# Designing a small binder for a Zhouia lipocalin-like protein

The starting design is a helical minibinder of 77 residues, modelled against a lipocalin-like domain-containing protein from Zhouia, possibly just one domain of it. All structures and effects on binding here come from prediction, and none has been measured.

Target sequence: MRSFLYLIAFIFLFTNCTTPVKEQINSLNGYWEIHKVEFPSGETKTYDINKFVDFIELKTDTSGIRKKLAPKIDGSFSSNNDHEDFRVSIQNKHLYLIYSTPFAEWKEEVLKVNKDQLIVINKEKLKYFYKRYKKLTLN

Starting binder: QPPPLSDFDPYERRLVDILREIRRRLGPDWDPKTAHRELRKALRERADEDPDWALLLQPGFLSAALFERMFRFAEAE

The binder's helix 2 lies along target F103, W106, E124 and F39, and helix 3 meets target F39, Y47 and Y128. The following loop crosses the target's strands near R66, K68 and Y99, and helix 4 rests by target D82 and F103. Substitutions always refer to binder positions.

## R to Q at position 44

What happens when R becomes Q in helix 2? The candidate is a poorer predicted binder than the start. Binder R44 hydrogen-bonds to the backbone of target E124 and lies against target E124 and L126. Q44 keeps only the packing against E124, perhaps because it is shorter and uncharged.

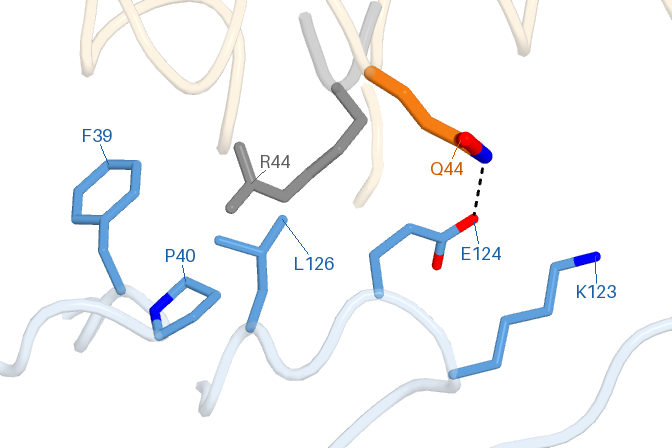
R to Q at position 44 near target E124 and L126, with the old side chain gray, the new one orange and target residues blue. Only one of the repeated predictions is pictured each time, with dashes for its possible hydrogen bonds; a bond that most other predictions lack is treated as absent in the text.

## D to E at position 52, A to K at 54, L to M at 57

How does helix 3 take these substitutions together? They are predicted to weaken binding greatly. In the start, binder D52 hydrogen-bonds to target Y47, the backbone of binder A54 bonds to target Y128, and binder L57 only grazes the target. The candidate has no reliable placement, so contacts cannot identify the cause.

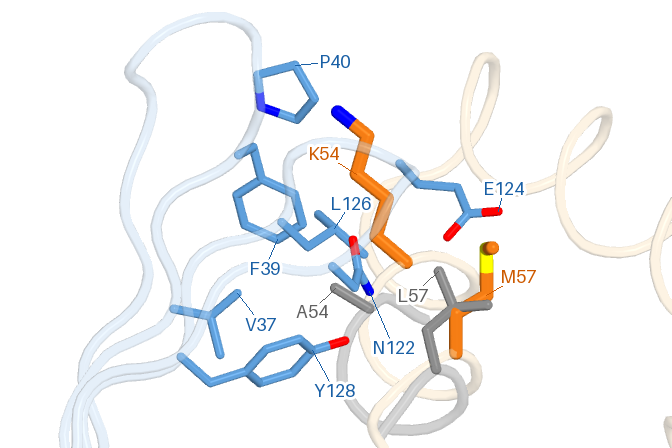
A to K at position 54 and L to M at 57, with target F39, L126 and Y128.

## S to T at position 63

Does an extra methyl group in the loop matter? It is predicted to strengthen binding, and this becomes the best design so far. Binder S63 rests against target E84. T63 nestles against target D82, H83 and E84, hydrogen-bonding to D82 and, through its backbone, to E84, although binder A64 loses its own bond to E84. The branched side chain may hold the hydroxyl in a useful orientation.

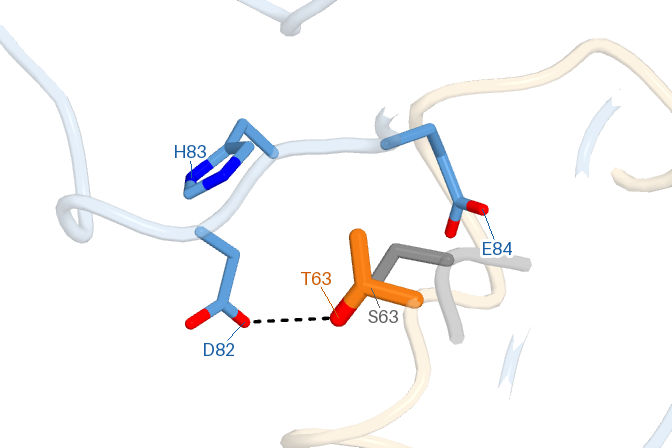
S to T at position 63, with target D82, H83 and E84.

## F to M at position 61, A to P at 65

With T63 in place, how do these changes to the loop and helix 4 fare? The calculation favors them, and both are carried forward. Binder M61 sits against target F52 and K68, as F61 did, while binder P65 presses on target D82, which A65 only brushed. Flexible methionine may fit better, or proline may steady the start of the helix; their effects cannot be separated.

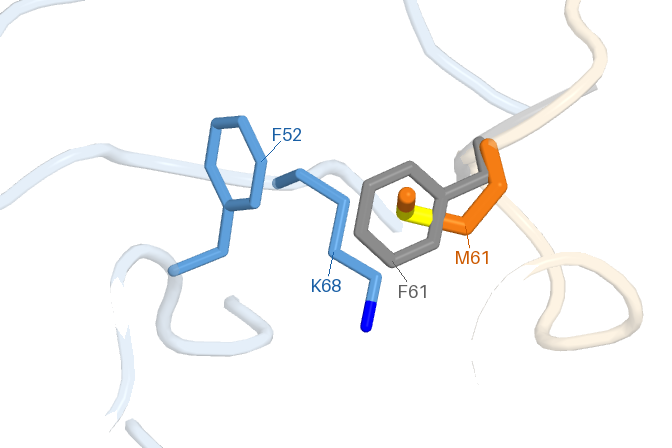
F to M at position 61, with target F52 and K68.

## R to Q at position 44, in the updated design

What does this substitution do alongside M61, T63 and P65? It is strongly disfavored relative to the best design so far. Binder Q44 hydrogen-bonds to target E124 but gives up R44's contact with target L126, and binder R40 loses its salt bridge to E124. A neutral hydrogen bond seems a poor replacement for arginine's reach and charge.

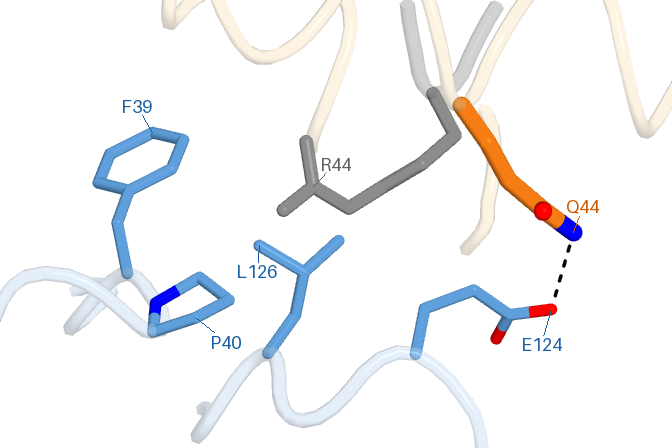
R to Q at position 44, with target F39, P40, E124 and L126.

## Q to A at position 58

What follows from trimming this loop side chain? The candidate underperforms badly in silico. Binder Q58 hydrogen-bonds to target K68 and Y130 and lies against target Y128. A58 stays by Y128 and bonds to it through the backbone, but has no amide side chain to reach the other partners. Those polar links probably anchor the loop.

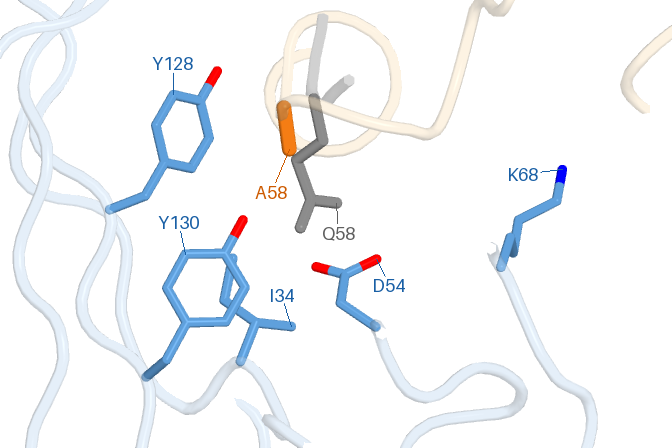
Q to A at position 58, with target K68, Y128 and Y130.

## A to L at position 54, L to F at 62

How do larger hydrophobic residues in helix 3 and the loop perform? They make a much poorer predicted binder. Binder L54 keeps the backbone bond to target Y128 and adds packing against target V37, F39 and K45, while binder P51 slips off F39. Position 62 only skims target E84 with either residue. Crowding at 54 is possible, but either substitution could be responsible.

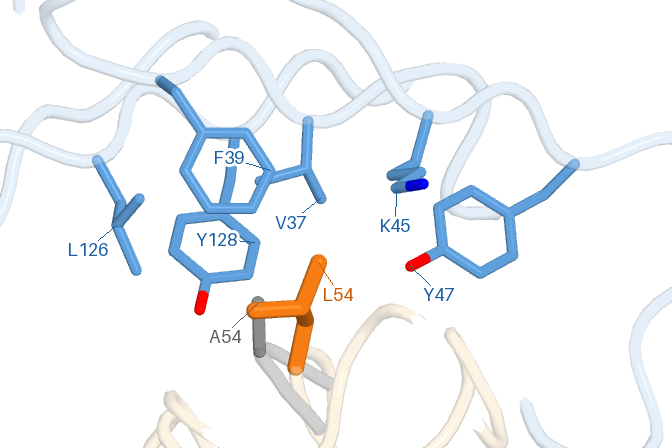
A to L at position 54, with target V37, F39, K45 and Y128.

## P to R at position 51, A to S at 64

What is the effect of more polar residues in helices 3 and 4? The pair is predicted to weaken binding. Binder R51 retains proline's contacts with target F39 and K45 and adds a salt bridge to target E43. Binder S64 keeps target F103 but loses target T101. The new charge pair may not repay the loss of proline's rigidity or alanine's fit.

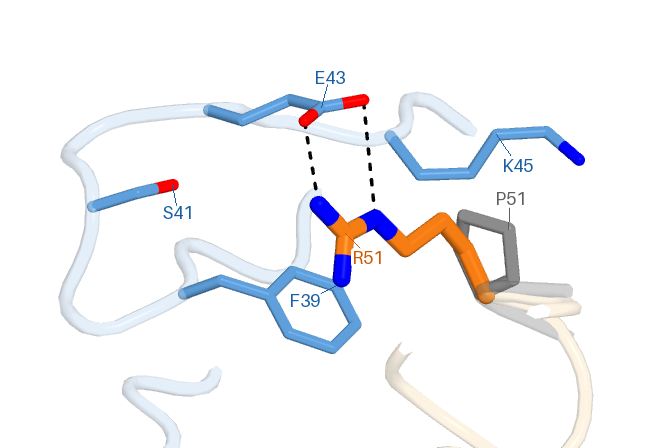
P to R at position 51, with target F39, E43 and K45.

## A to Q at position 47

What does a longer, polar residue do here in helix 2? It is heavily disfavored by the calculation. Binder A47 sits against target F39, whereas Q47 finds no lasting partner. Binder R44 also loses its hold on target L126 and the backbone of E124, suggesting that the larger side chain shifts the helix.

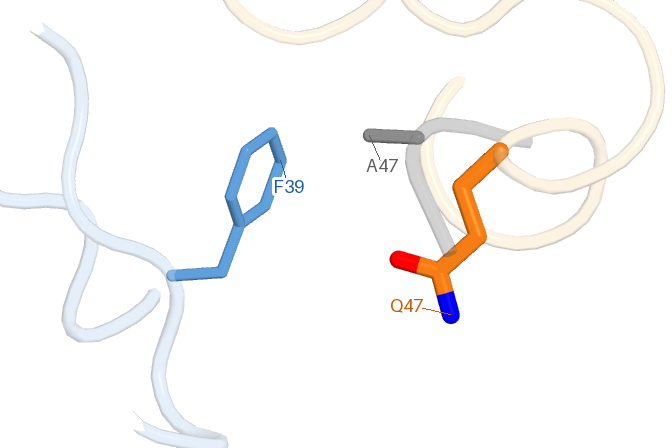
A to Q at position 47, with target F39.

## K to H at position 33, F to D at 67

How do these substitutions in helices 2 and 4 combine? Predicted binding is much weaker. Both positions still touch target F103, and binder H33 adds a hydrogen bond to its backbone. Binder D67, however, puts a charge where an aromatic ring met F103, a plausible but unisolated cost. Binder Q58 also loses target K68.

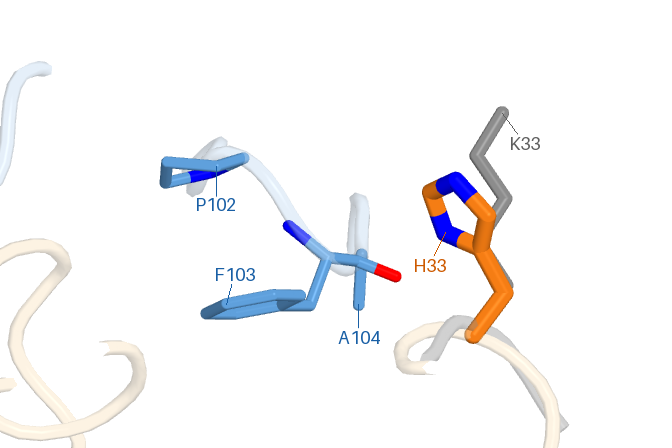
K to H at position 33, with target P102, F103 and A104.

## Y to D at position 11, I to V at 22, D to L at 48

What comes of changing helices 1 and 2 together? The candidate outperforms the best design so far in silico and replaces it. Binder D48 hardly reached target F39, but L48 settles against target P40, E124 and L126, offering nonpolar surface and removing a negative charge near E124. Binder D11 comes just within reach of target K51, which Y11 did not, and position 22 stays clear of the target. Salt bridges form from binder D9 to target K51 and from binder R44 to target E124, while binder P32 and K33 leave target F103. L48 is an appealing explanation, though it is not tested alone.

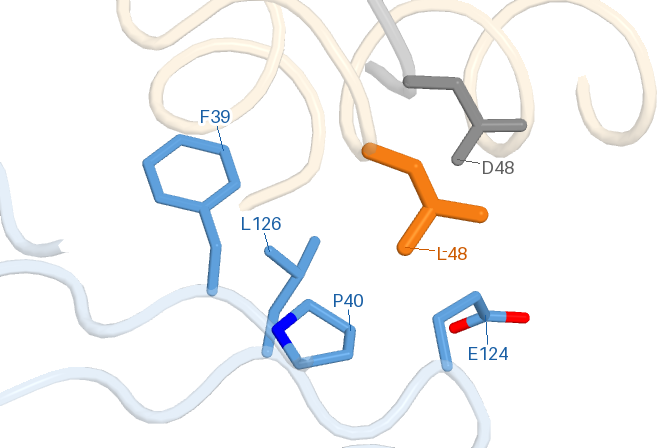
D to L at position 48, with the old binder laid onto the new pose beside target P40, E124 and L126.

## R to E at position 40, A to F at 47

How does helix 2 respond to a charge reversal and an aromatic ring? The result is a far poorer predicted binder. Binder R40 lies on target W106, while E40 has no stable contact. Binder F47 reaches target L126, which A47 now only grazes, but binder L48 leaves target P40. Losing arginine against tryptophan may hurt, as may added bulk at 47.

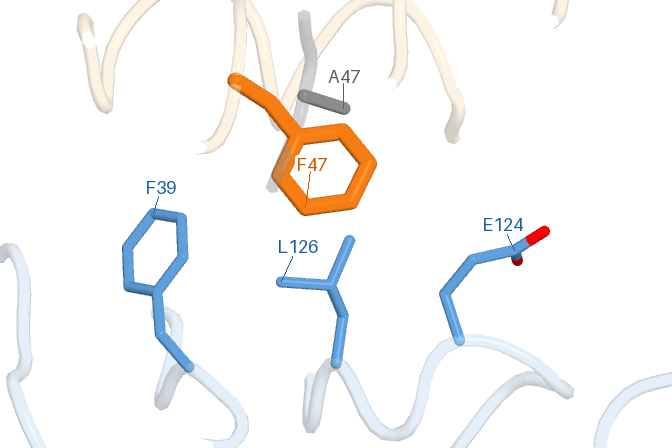
A to F at position 47, with target F39, E124 and L126.

## A to N at position 54, L to D at 62

What about polar residues at these helix 3 and loop positions? The calculation strongly disfavors them. Binder A54 bonds through its backbone to target Y128, and binder L62 lies at the edge of target E84. D62 might repel that glutamate, but the candidate's placement is too uncertain to show what happens.

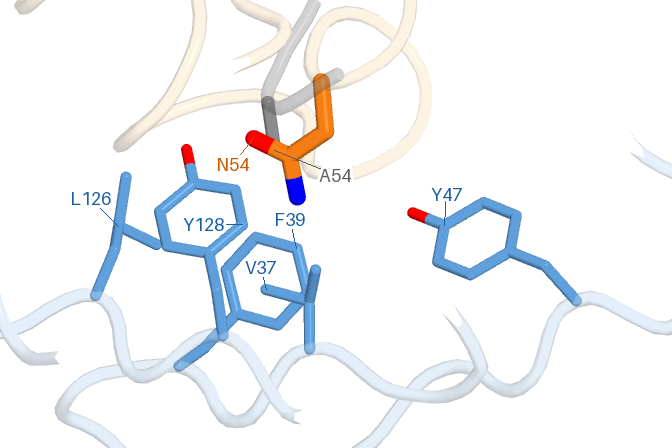
A to N at position 54, with the variant laid onto the earlier design's pose near target F39, Y47 and Y128.

## R to M at position 44, L to F at 55, P to K at 59

How do substitutions spanning helix 2, helix 3 and the loop fare? They are predicted to weaken binding sharply. Binder M44 touches target E124 and L126 but cannot keep arginine's salt bridge. Binder F55 retains target I34 and Y47 and adds N50. Binder K59 trades proline's contact with target R66 for a salt bridge to target E108, and binder Q58 loses target K68. The loop may be rearranging, but no single cause is isolated.

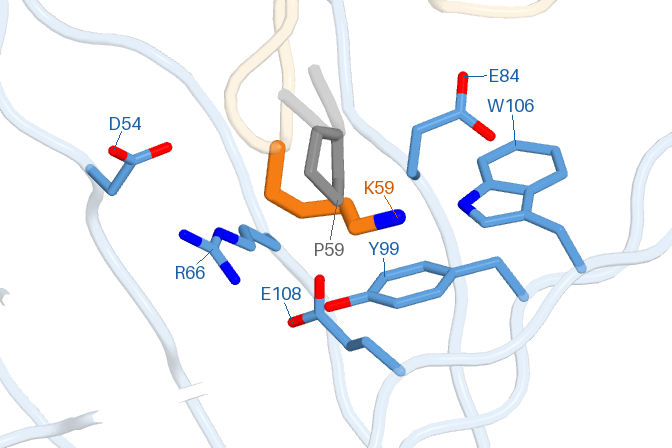
P to K at position 59, with target R66, Y99 and E108.

## P to L at position 51, G to Q at 60

What do these larger residues in helix 3 and the loop bring? Predicted binding is essentially unchanged, and neither is kept. Binder L51 stays against target F39 and K45 but loses the backbone bond to target Y47. Binder Q60 hydrogen-bonds to target D54, R66 and Y130, where glycine made little contact, while binder Q58 lets go of target K68. Gains and losses may cancel.

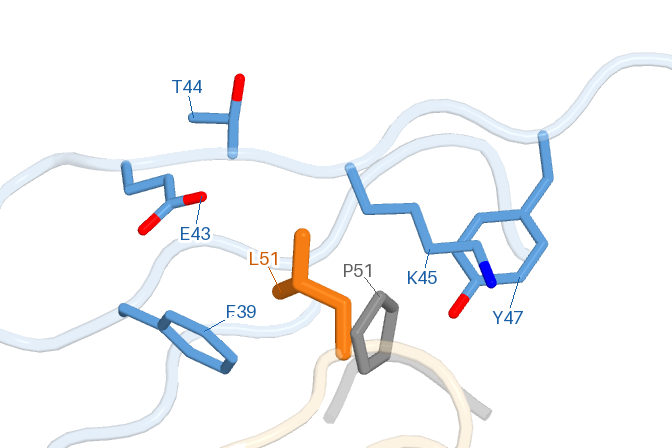
P to L at position 51, with target F39, K45 and Y47.

## L to W at position 55, P to V at 59

How does this pair in helix 3 and the loop compare? It underperforms in silico. Binder W55 keeps target Y47 but exchanges I34 for K51 and F52. Binder V59 retains target R66 and Y99 and adds E84 and E108. Meanwhile, the links from binder D9 to target K51 and from binder T63 to target D82 break, so the new packing may disturb existing polar contacts.

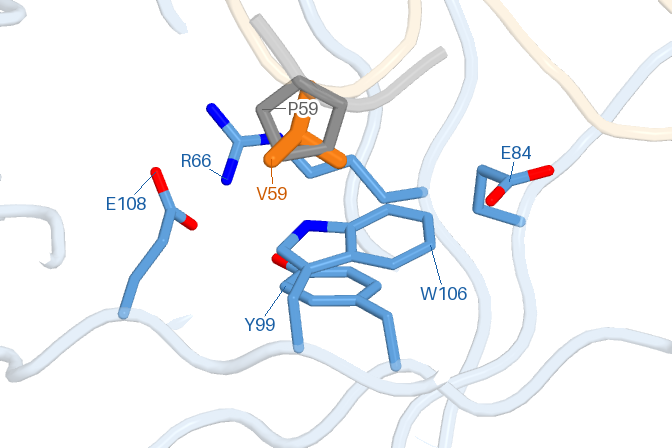
P to V at position 59, with target R66, E84, Y99 and E108.

## L to M at position 55, L to K at 62

What results from these flexible side chains in helix 3 and the loop? The candidate is a much poorer predicted binder. Binder M55 keeps target I34 and Y47 and adds Y128, while binder K62 only brushes target E84 and T101. Binder Q58 loses target K68, and binder D9 loses target K51. The substituted residues' own contacts do not explain so large a drop.

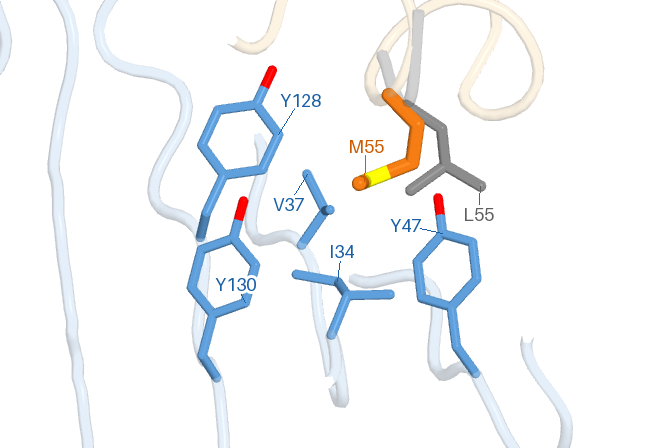
L to M at position 55, with target I34, Y47 and Y128.

## The resulting design

The best design overall carries D11, V22, L48, M61, T63 and P65. It is a far better predicted binder than the start, with a confidently modelled interface.

Its sequence: QPPPLSDFDPDERRLVDILREVRRRLGPDWDPKTAHRELRKALRERALEDPDWALLLQPGMLTAPLFERMFRFAEAE

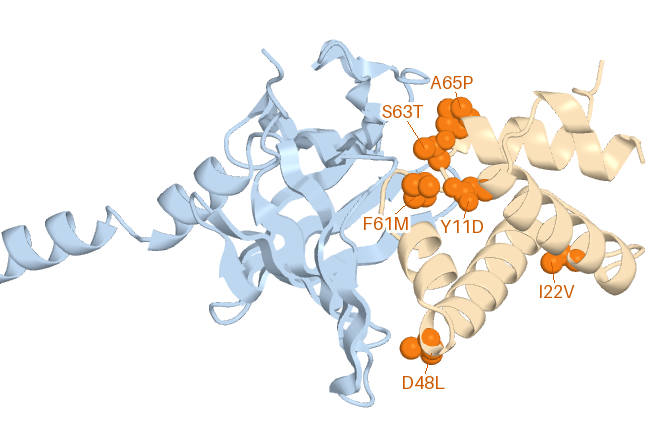
The whole final complex, with the target pale blue, the binder pale orange and side chains that differ from the start as orange spheres.

## What the predictions favor against this target

The clearest preferences come from substitutions made alone. The predictions favor a long, positive R44 beside target E124, a small A47 near target F39, an amide-bearing Q58 reaching target K68 and Y130, and T63 offering its hydroxyl to target D82.

Combined substitutions give more tentative support to nonpolar packing: binder L48 against target P40 and L126, L55 against target I34 and Y47, M61 against target F52, and F67 against target F103. Binder R40 on target W106 and D9 paired with target K51 also belong to the favored interface, as do the rigid binder prolines at 51, 59 and 65.

The calculations argue against removing the charge at binder position 44, enlarging 47 or shortening 58. Every candidate that enlarges binder A54 or replaces binder L62 is also strongly disfavored, although those changes never come alone. Extra contacts are no guarantee of better predicted binding, particularly when established ones are lost.